# Editing a nanobody against a bacterial sigma factor

The surface covered by the binder was a largely helical face of a bacterial RNA polymerase sigma factor, where nonpolar side chains lay among charged ones. The binder, a 126-residue nanobody, met it mainly through its three variable loops, CDR1, CDR2 and CDR3. All structures and all verdicts on binding were computed, not measured.

Target sequence: MGERNIDLELVRRVQGGERQAFDVLVLKYQHKVVKLVARYVSDQSEALDITQEAFLKAYRAIGKFRGDSAFYTWLYRIAINTAKNYLVAQSRRPLETDIDQQPPEQVEGPGRQSLRENATPENLLLRDEIETTVFSAIEALPEDLRTAITLRELEGLSYEEIALAMGCPVGTVRSRIFRAREAINNKLEPLLS

Starting binder sequence: DVQLVESGGGLVQAGGSLRVSCAASGRTFSTNTMGWFRQAPGKEREFVAAINLLLGNTYYADSVKGRFTISRDSAKNTVYLQMNSLKPEDTAVYYCAAGPPILYSPGSELEDYNYWGQGTQVTVSS

Residues are numbered sequentially along each chain, not by an antibody scheme. Each mutant was made from, and compared with, the best design so far, called the incumbent.

## 1. T58K

With T58K, the binder was predicted to bind about as tightly as the starting design. In CDR2, T58 had only grazed target R39, and the lysine found no steady partner. The pose shifted without benefit, and the edit was not kept.

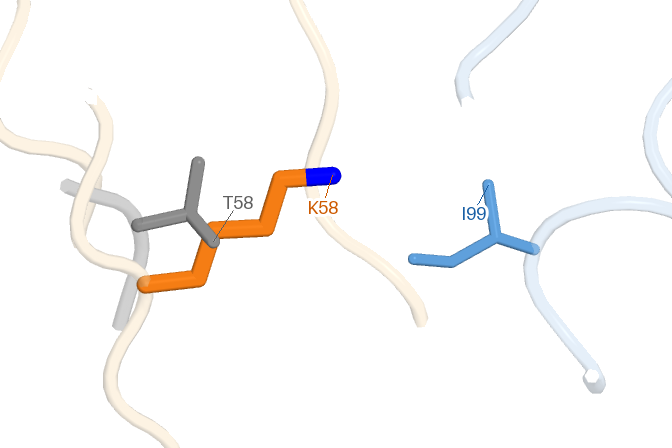
T58K near target I99, with the old side chain gray, the new one orange and target residues blue. In every panel, a dashed line is a polar contact in that particular model; the text goes by what most predictions agree on, which may be fewer bonds.

## 2. I102R

Predicted binding of the I102R mutant was severely impaired. I102, in CDR3, had packed against target R181, whereas the mutant could not be placed with confidence. Repulsion between two arginines was a plausible but unconfirmed contributor.

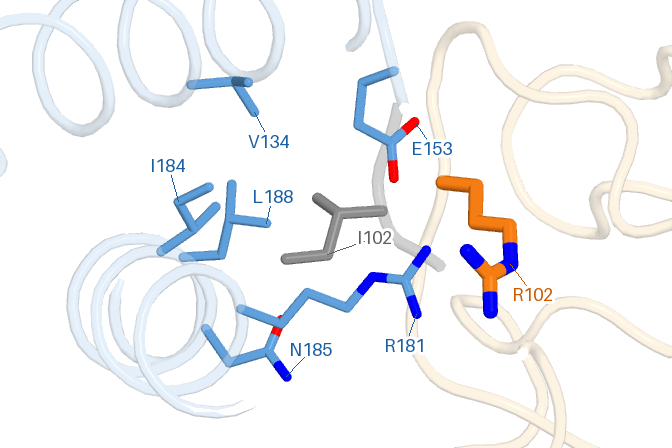
I102R with target V134, E153, R181 and I184.

## 3. T58Y and Y104H

The mutant carrying T58Y and Y104H was expected to bind more loosely than the incumbent. Y104, in CDR3, had packed against target I80, F135 and L154 and hydrogen-bonded to E131, while binder T58 had made little contact. No reliable pose emerged, and neither edit could be blamed individually.

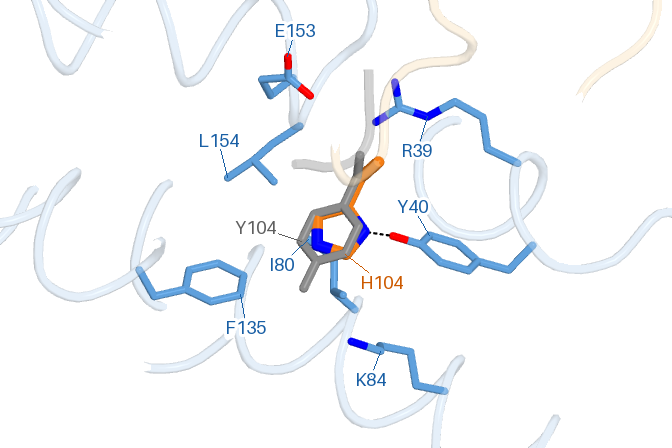
Y104H with target R39, Y40, I80, F135 and L154.

## 4. P100G

With P100G, the binder appeared in the model to bind more tightly. The CDR3 proline had packed against target R181; the glycine hydrogen-bonded to it through the backbone. Removing the ring may have freed the loop to settle differently. As the pose shifted, binder L54 gained target I130 and binder Y104 gained target Y40, although contacts with target R39 and P110 were lost. This mutant became the incumbent.

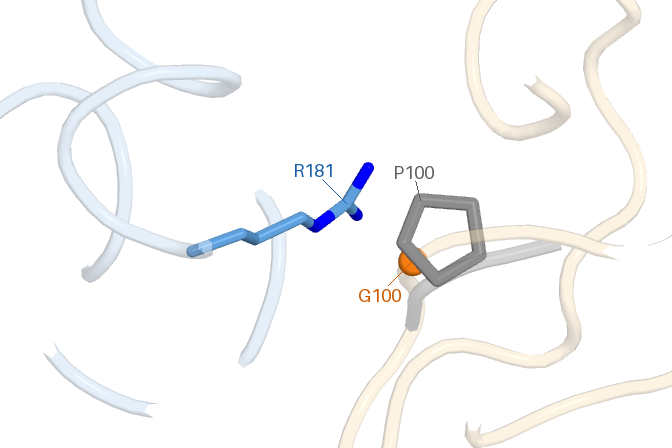
P100G beside target R181.

## 5. Y59F

Computed binding was essentially unchanged by Y59F. The CDR2 tyrosine no longer had a steady contact, and phenylalanine merely brushed target R39, so the hydroxyl seemed dispensable. The incumbent stayed.

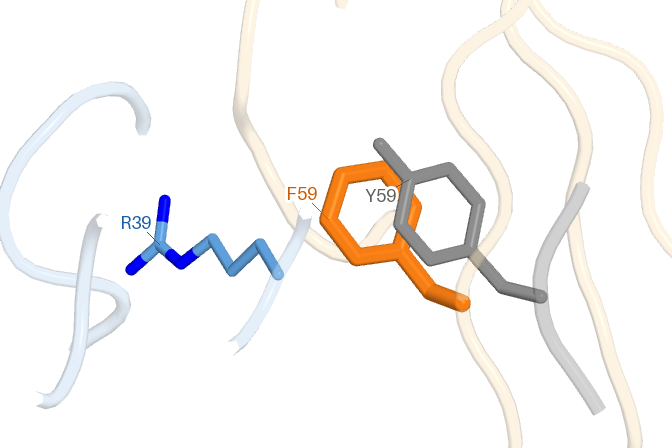
Y59F beside target R39.

## 6. P101K and S105Y

Together, P101K and S105Y were predicted to loosen binding greatly. In CDR3, P101 had rested on target R181, and S105 had hydrogen-bonded to target R152 and E153. Added positive charge or bulk could have disturbed this region, but the pose was too uncertain to say.

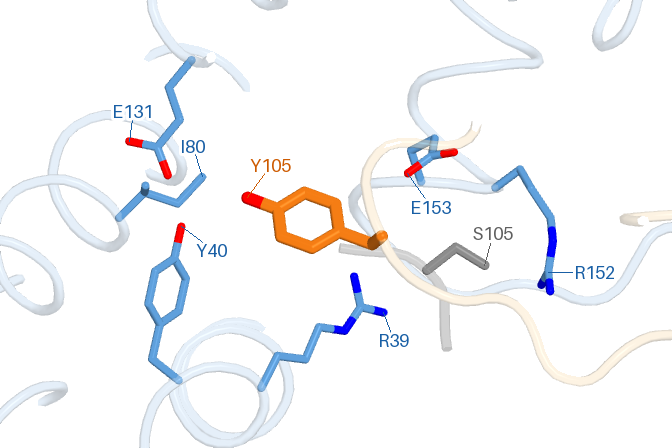
S105Y, laid onto the earlier design's pose, with target R39, E131, R152 and E153.

## 7. I102Y

With I102Y, the modelled binder held the target far less tightly. Isoleucine had packed against target V134, R181 and I184, with a backbone hydrogen bond to E153. Tyrosine packed against E153 and R181 but lost that bond and both nonpolar partners. Taken with I102R, this suggested a site suited to a compact aliphatic side chain.

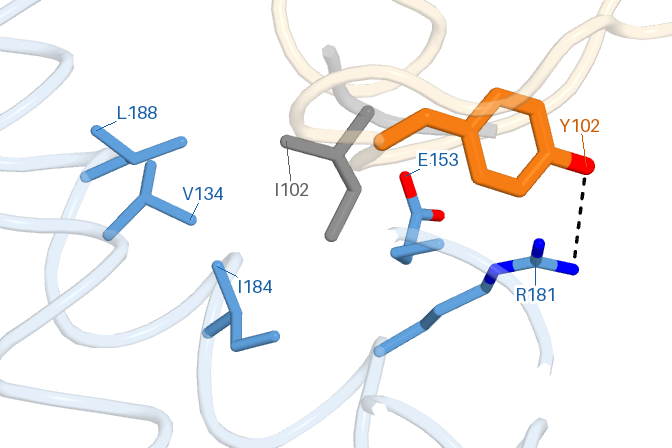
I102Y with target V134, E153, R181 and I184.

## 8. Y104R and D112S

Predicted binding of the Y104R and D112S mutant was greatly impaired. The arginine gave up the tyrosine's packing for target R112 and L115 and formed a salt bridge with E131. Binder D112, also in CDR3, had formed salt bridges with target R152 and R181, to which serine offered only hydrogen bonds. The lost charge pairing may have mattered, but the two effects could not be separated.

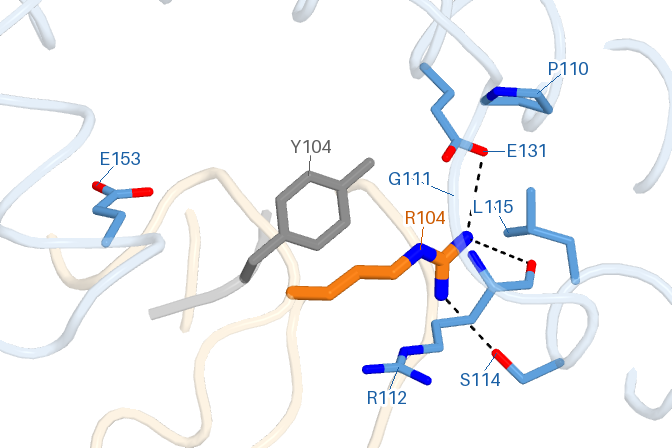
Y104R with target R112, L115, E131 and E153.

## 9. L55K

The L55K mutant was expected to bind more loosely. In CDR2, leucine had packed against target R127 and hydrogen-bonded to it through the backbone. Lysine traded these contacts for a salt bridge with target E131 as the pose shifted, an exchange that apparently did not pay.

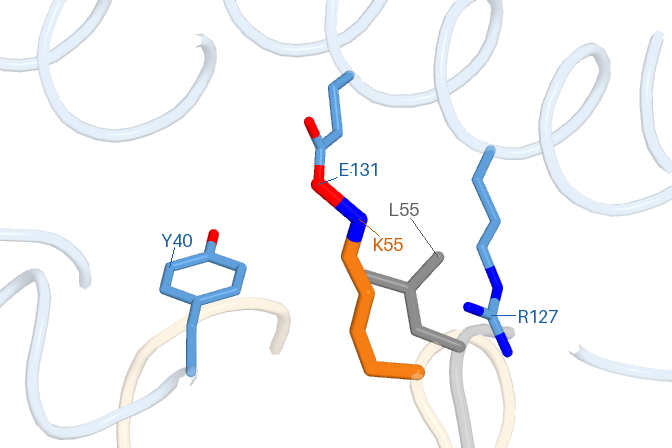
L55K with target Y40, R127 and E131.

## 10. P101R

With P101R, the binder appeared by computation to bind far less tightly. Where proline had packed on target R181, arginine lay close to the like charges of target R39 and R152. It made hydrogen bonds to the target backbone, but the pose moved and binder Y104 lost several contacts. Charge repulsion would fit both this result and the earlier mutant containing P101K.

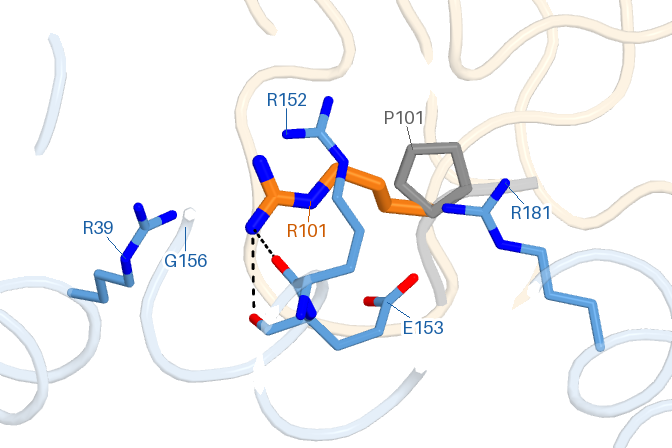
P101R with target R39, R152, E153 and R181.

## 11. E111N

Predicted binding was improved by E111N. The CDR3 glutamate had formed a salt bridge with target R174. Asparagine gave this up, kept the packing on target Y159 and R174, and added a backbone hydrogen bond to Y159. In the shifted pose, binder E109 also bonded to the Y159 backbone, and binder N114 reached target F178. A better-seated loop seemed to outweigh the salt bridge, and the edit joined P100G in the incumbent.

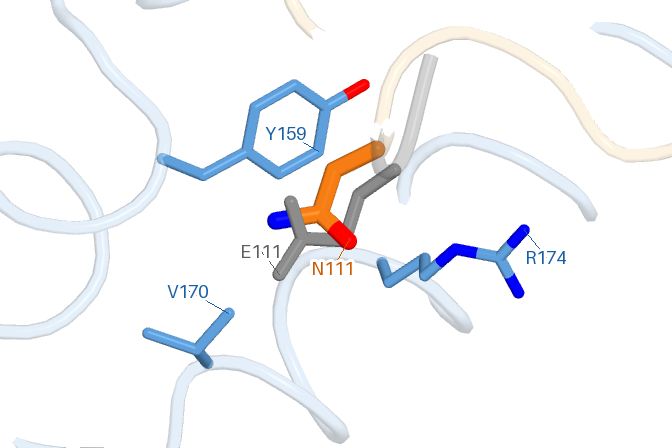
E111N with target Y159, V170 and R174.

## 12. Y59S and D112T

The mutant with Y59S and D112T was computed to bind much more loosely. Binder position 59 had no steady contact before or after. Threonine at 112 hydrogen-bonded to target R181 but lost both of the aspartate's salt bridges and its contacts with target Y159. This made D112T the likelier cause, although it was not tested alone.

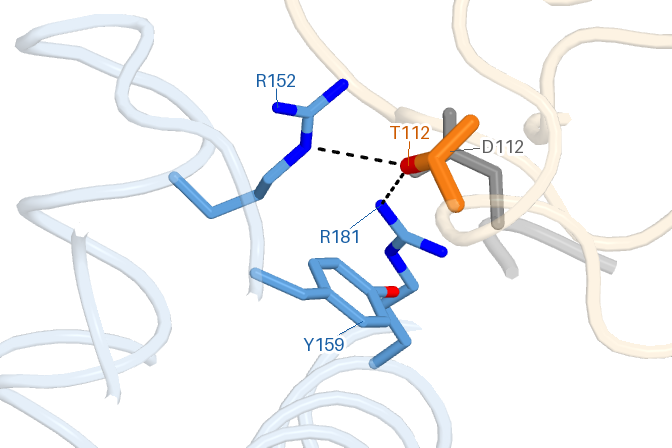
D112T with target R152, Y159 and R181.

## 13. L110P

With L110P, the binder was predicted to bind about as tightly as before. Although the position lay in CDR3, neither side chain touched the target steadily. The edit was not retained.

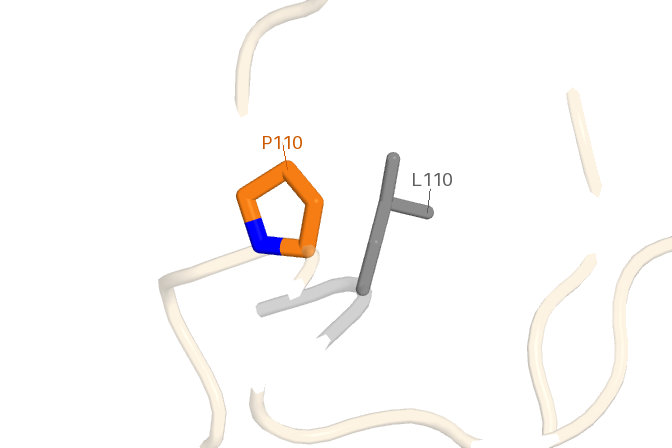
L110P, with no target residue close enough to be drawn.

## 14. T33S

Modelled binding of the T33S mutant was effectively unchanged. This CDR1 position had no steady target contact with or without its methyl group, and the incumbent stood.

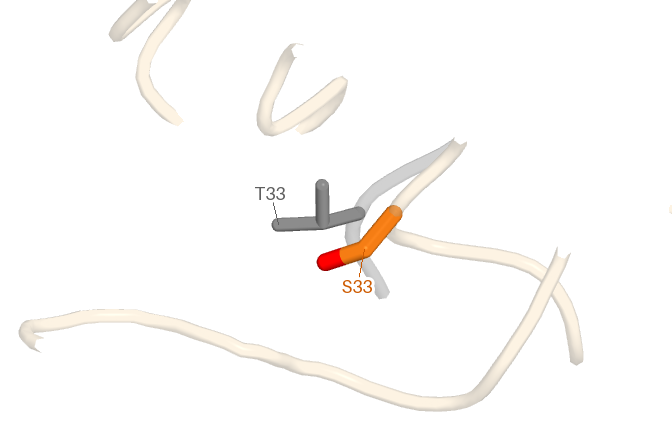
T33S, with no target residue near enough to appear.

## 15. E109W

The E109W mutant was expected to bind more loosely. Tryptophan still packed against target R152 and S158, but lost the CDR3 glutamate's salt bridge with R152 and its contacts with Y159. The pose shifted and neighbouring binder residues lost packing too. Bulk was apparently no substitute for these polar bonds.

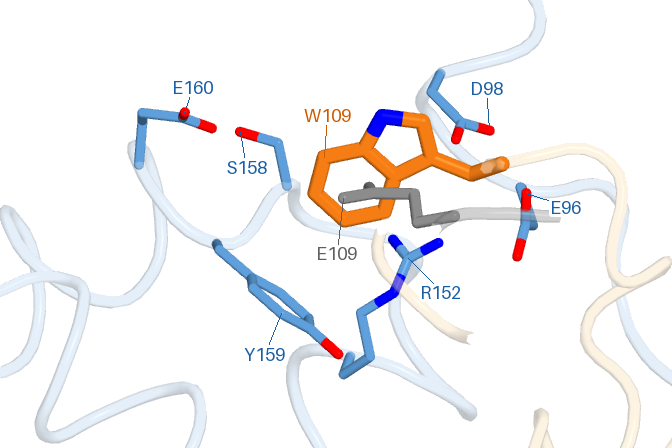
E109W with target R152, S158, Y159 and E160.

## 16. T31P and Y104D

With T31P and Y104D, the binder was predicted to bind more tightly. In CDR1, proline replaced a hydrogen bond to target N185 with packing on N185 and L192. Aspartate abandoned the tyrosine's contacts, including target Y40, I80, R127 and E131, and only skimmed E153. Meanwhile, the pose shifted and binder L103 gained target L154. The new packing may have compensated, but neither edit could be credited alone. Both entered the incumbent.

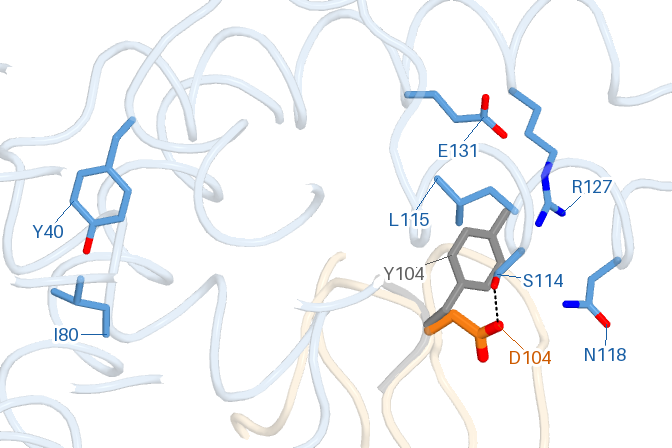
Y104D with target Y40, I80, R127 and E131.

## 17. L55W and S105K

Computed binding was impaired by L55W with S105K. Leucine by now only grazed target L115 and R127, whereas tryptophan packed on I130 and E131. Lysine kept the serine's contact with target E153 and added L154. However, the pose shifted and binder L103 lost target V134, so the larger side chains may have unseated existing packing. Both edits were discarded.

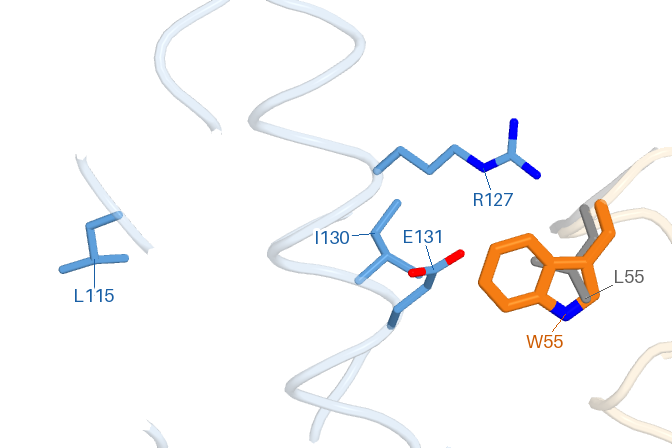
L55W with target L115, R127, I130 and E131.

## What the predictions favored

The best design carried T31P, P100G, Y104D and E111N. It had a confidently modelled interface and was predicted to bind far better than the start.

Final binder sequence: DVQLVESGGGLVQAGGSLRVSCAASGRTFSPNTMGWFRQAPGKEREFVAAINLLLGNTYYADSVKGRFTISRDSAKNTVYLQMNSLKPEDTAVYYCAAGGPILDSPGSELNDYNYWGQGTQVTVSS

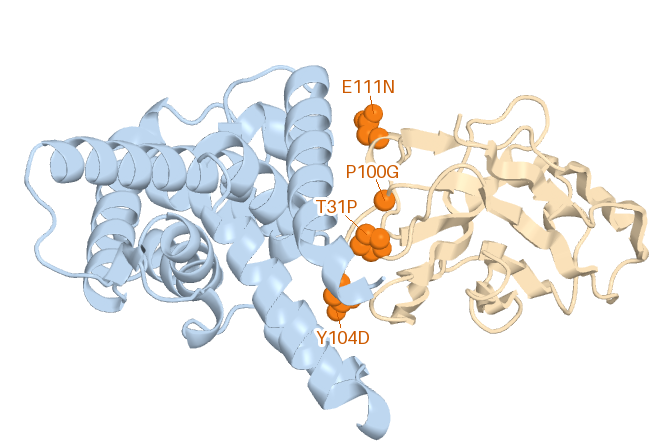
The final complex, with the target pale blue, the binder pale orange and side chains that differ from the start as orange spheres.

CDR3 carried most of the interface. The predictions favored compact nonpolar side chains at binder positions 101 and 102, against target R181 and I184, with L103 covering target V134 and L154. They favored acids at binder 109 and 112, facing target R152 and R181, along with glycine at 100 and neutral asparagine at 111. Outside CDR3, binder P31 and L54 packed on target L192, binder N32 bonded to target N185, and binder R27 paired with target E182. Binder Y104 proved replaceable, at least by aspartate alongside T31P.

The predictions disfavored positive charge at binder 55, 101 and 102, aromatic bulk at 102 and 109, and, less certainly, removal of the acid at 112. Single edits at binder 33, 58, 59 and 110, which had little or no target contact, offered no gain.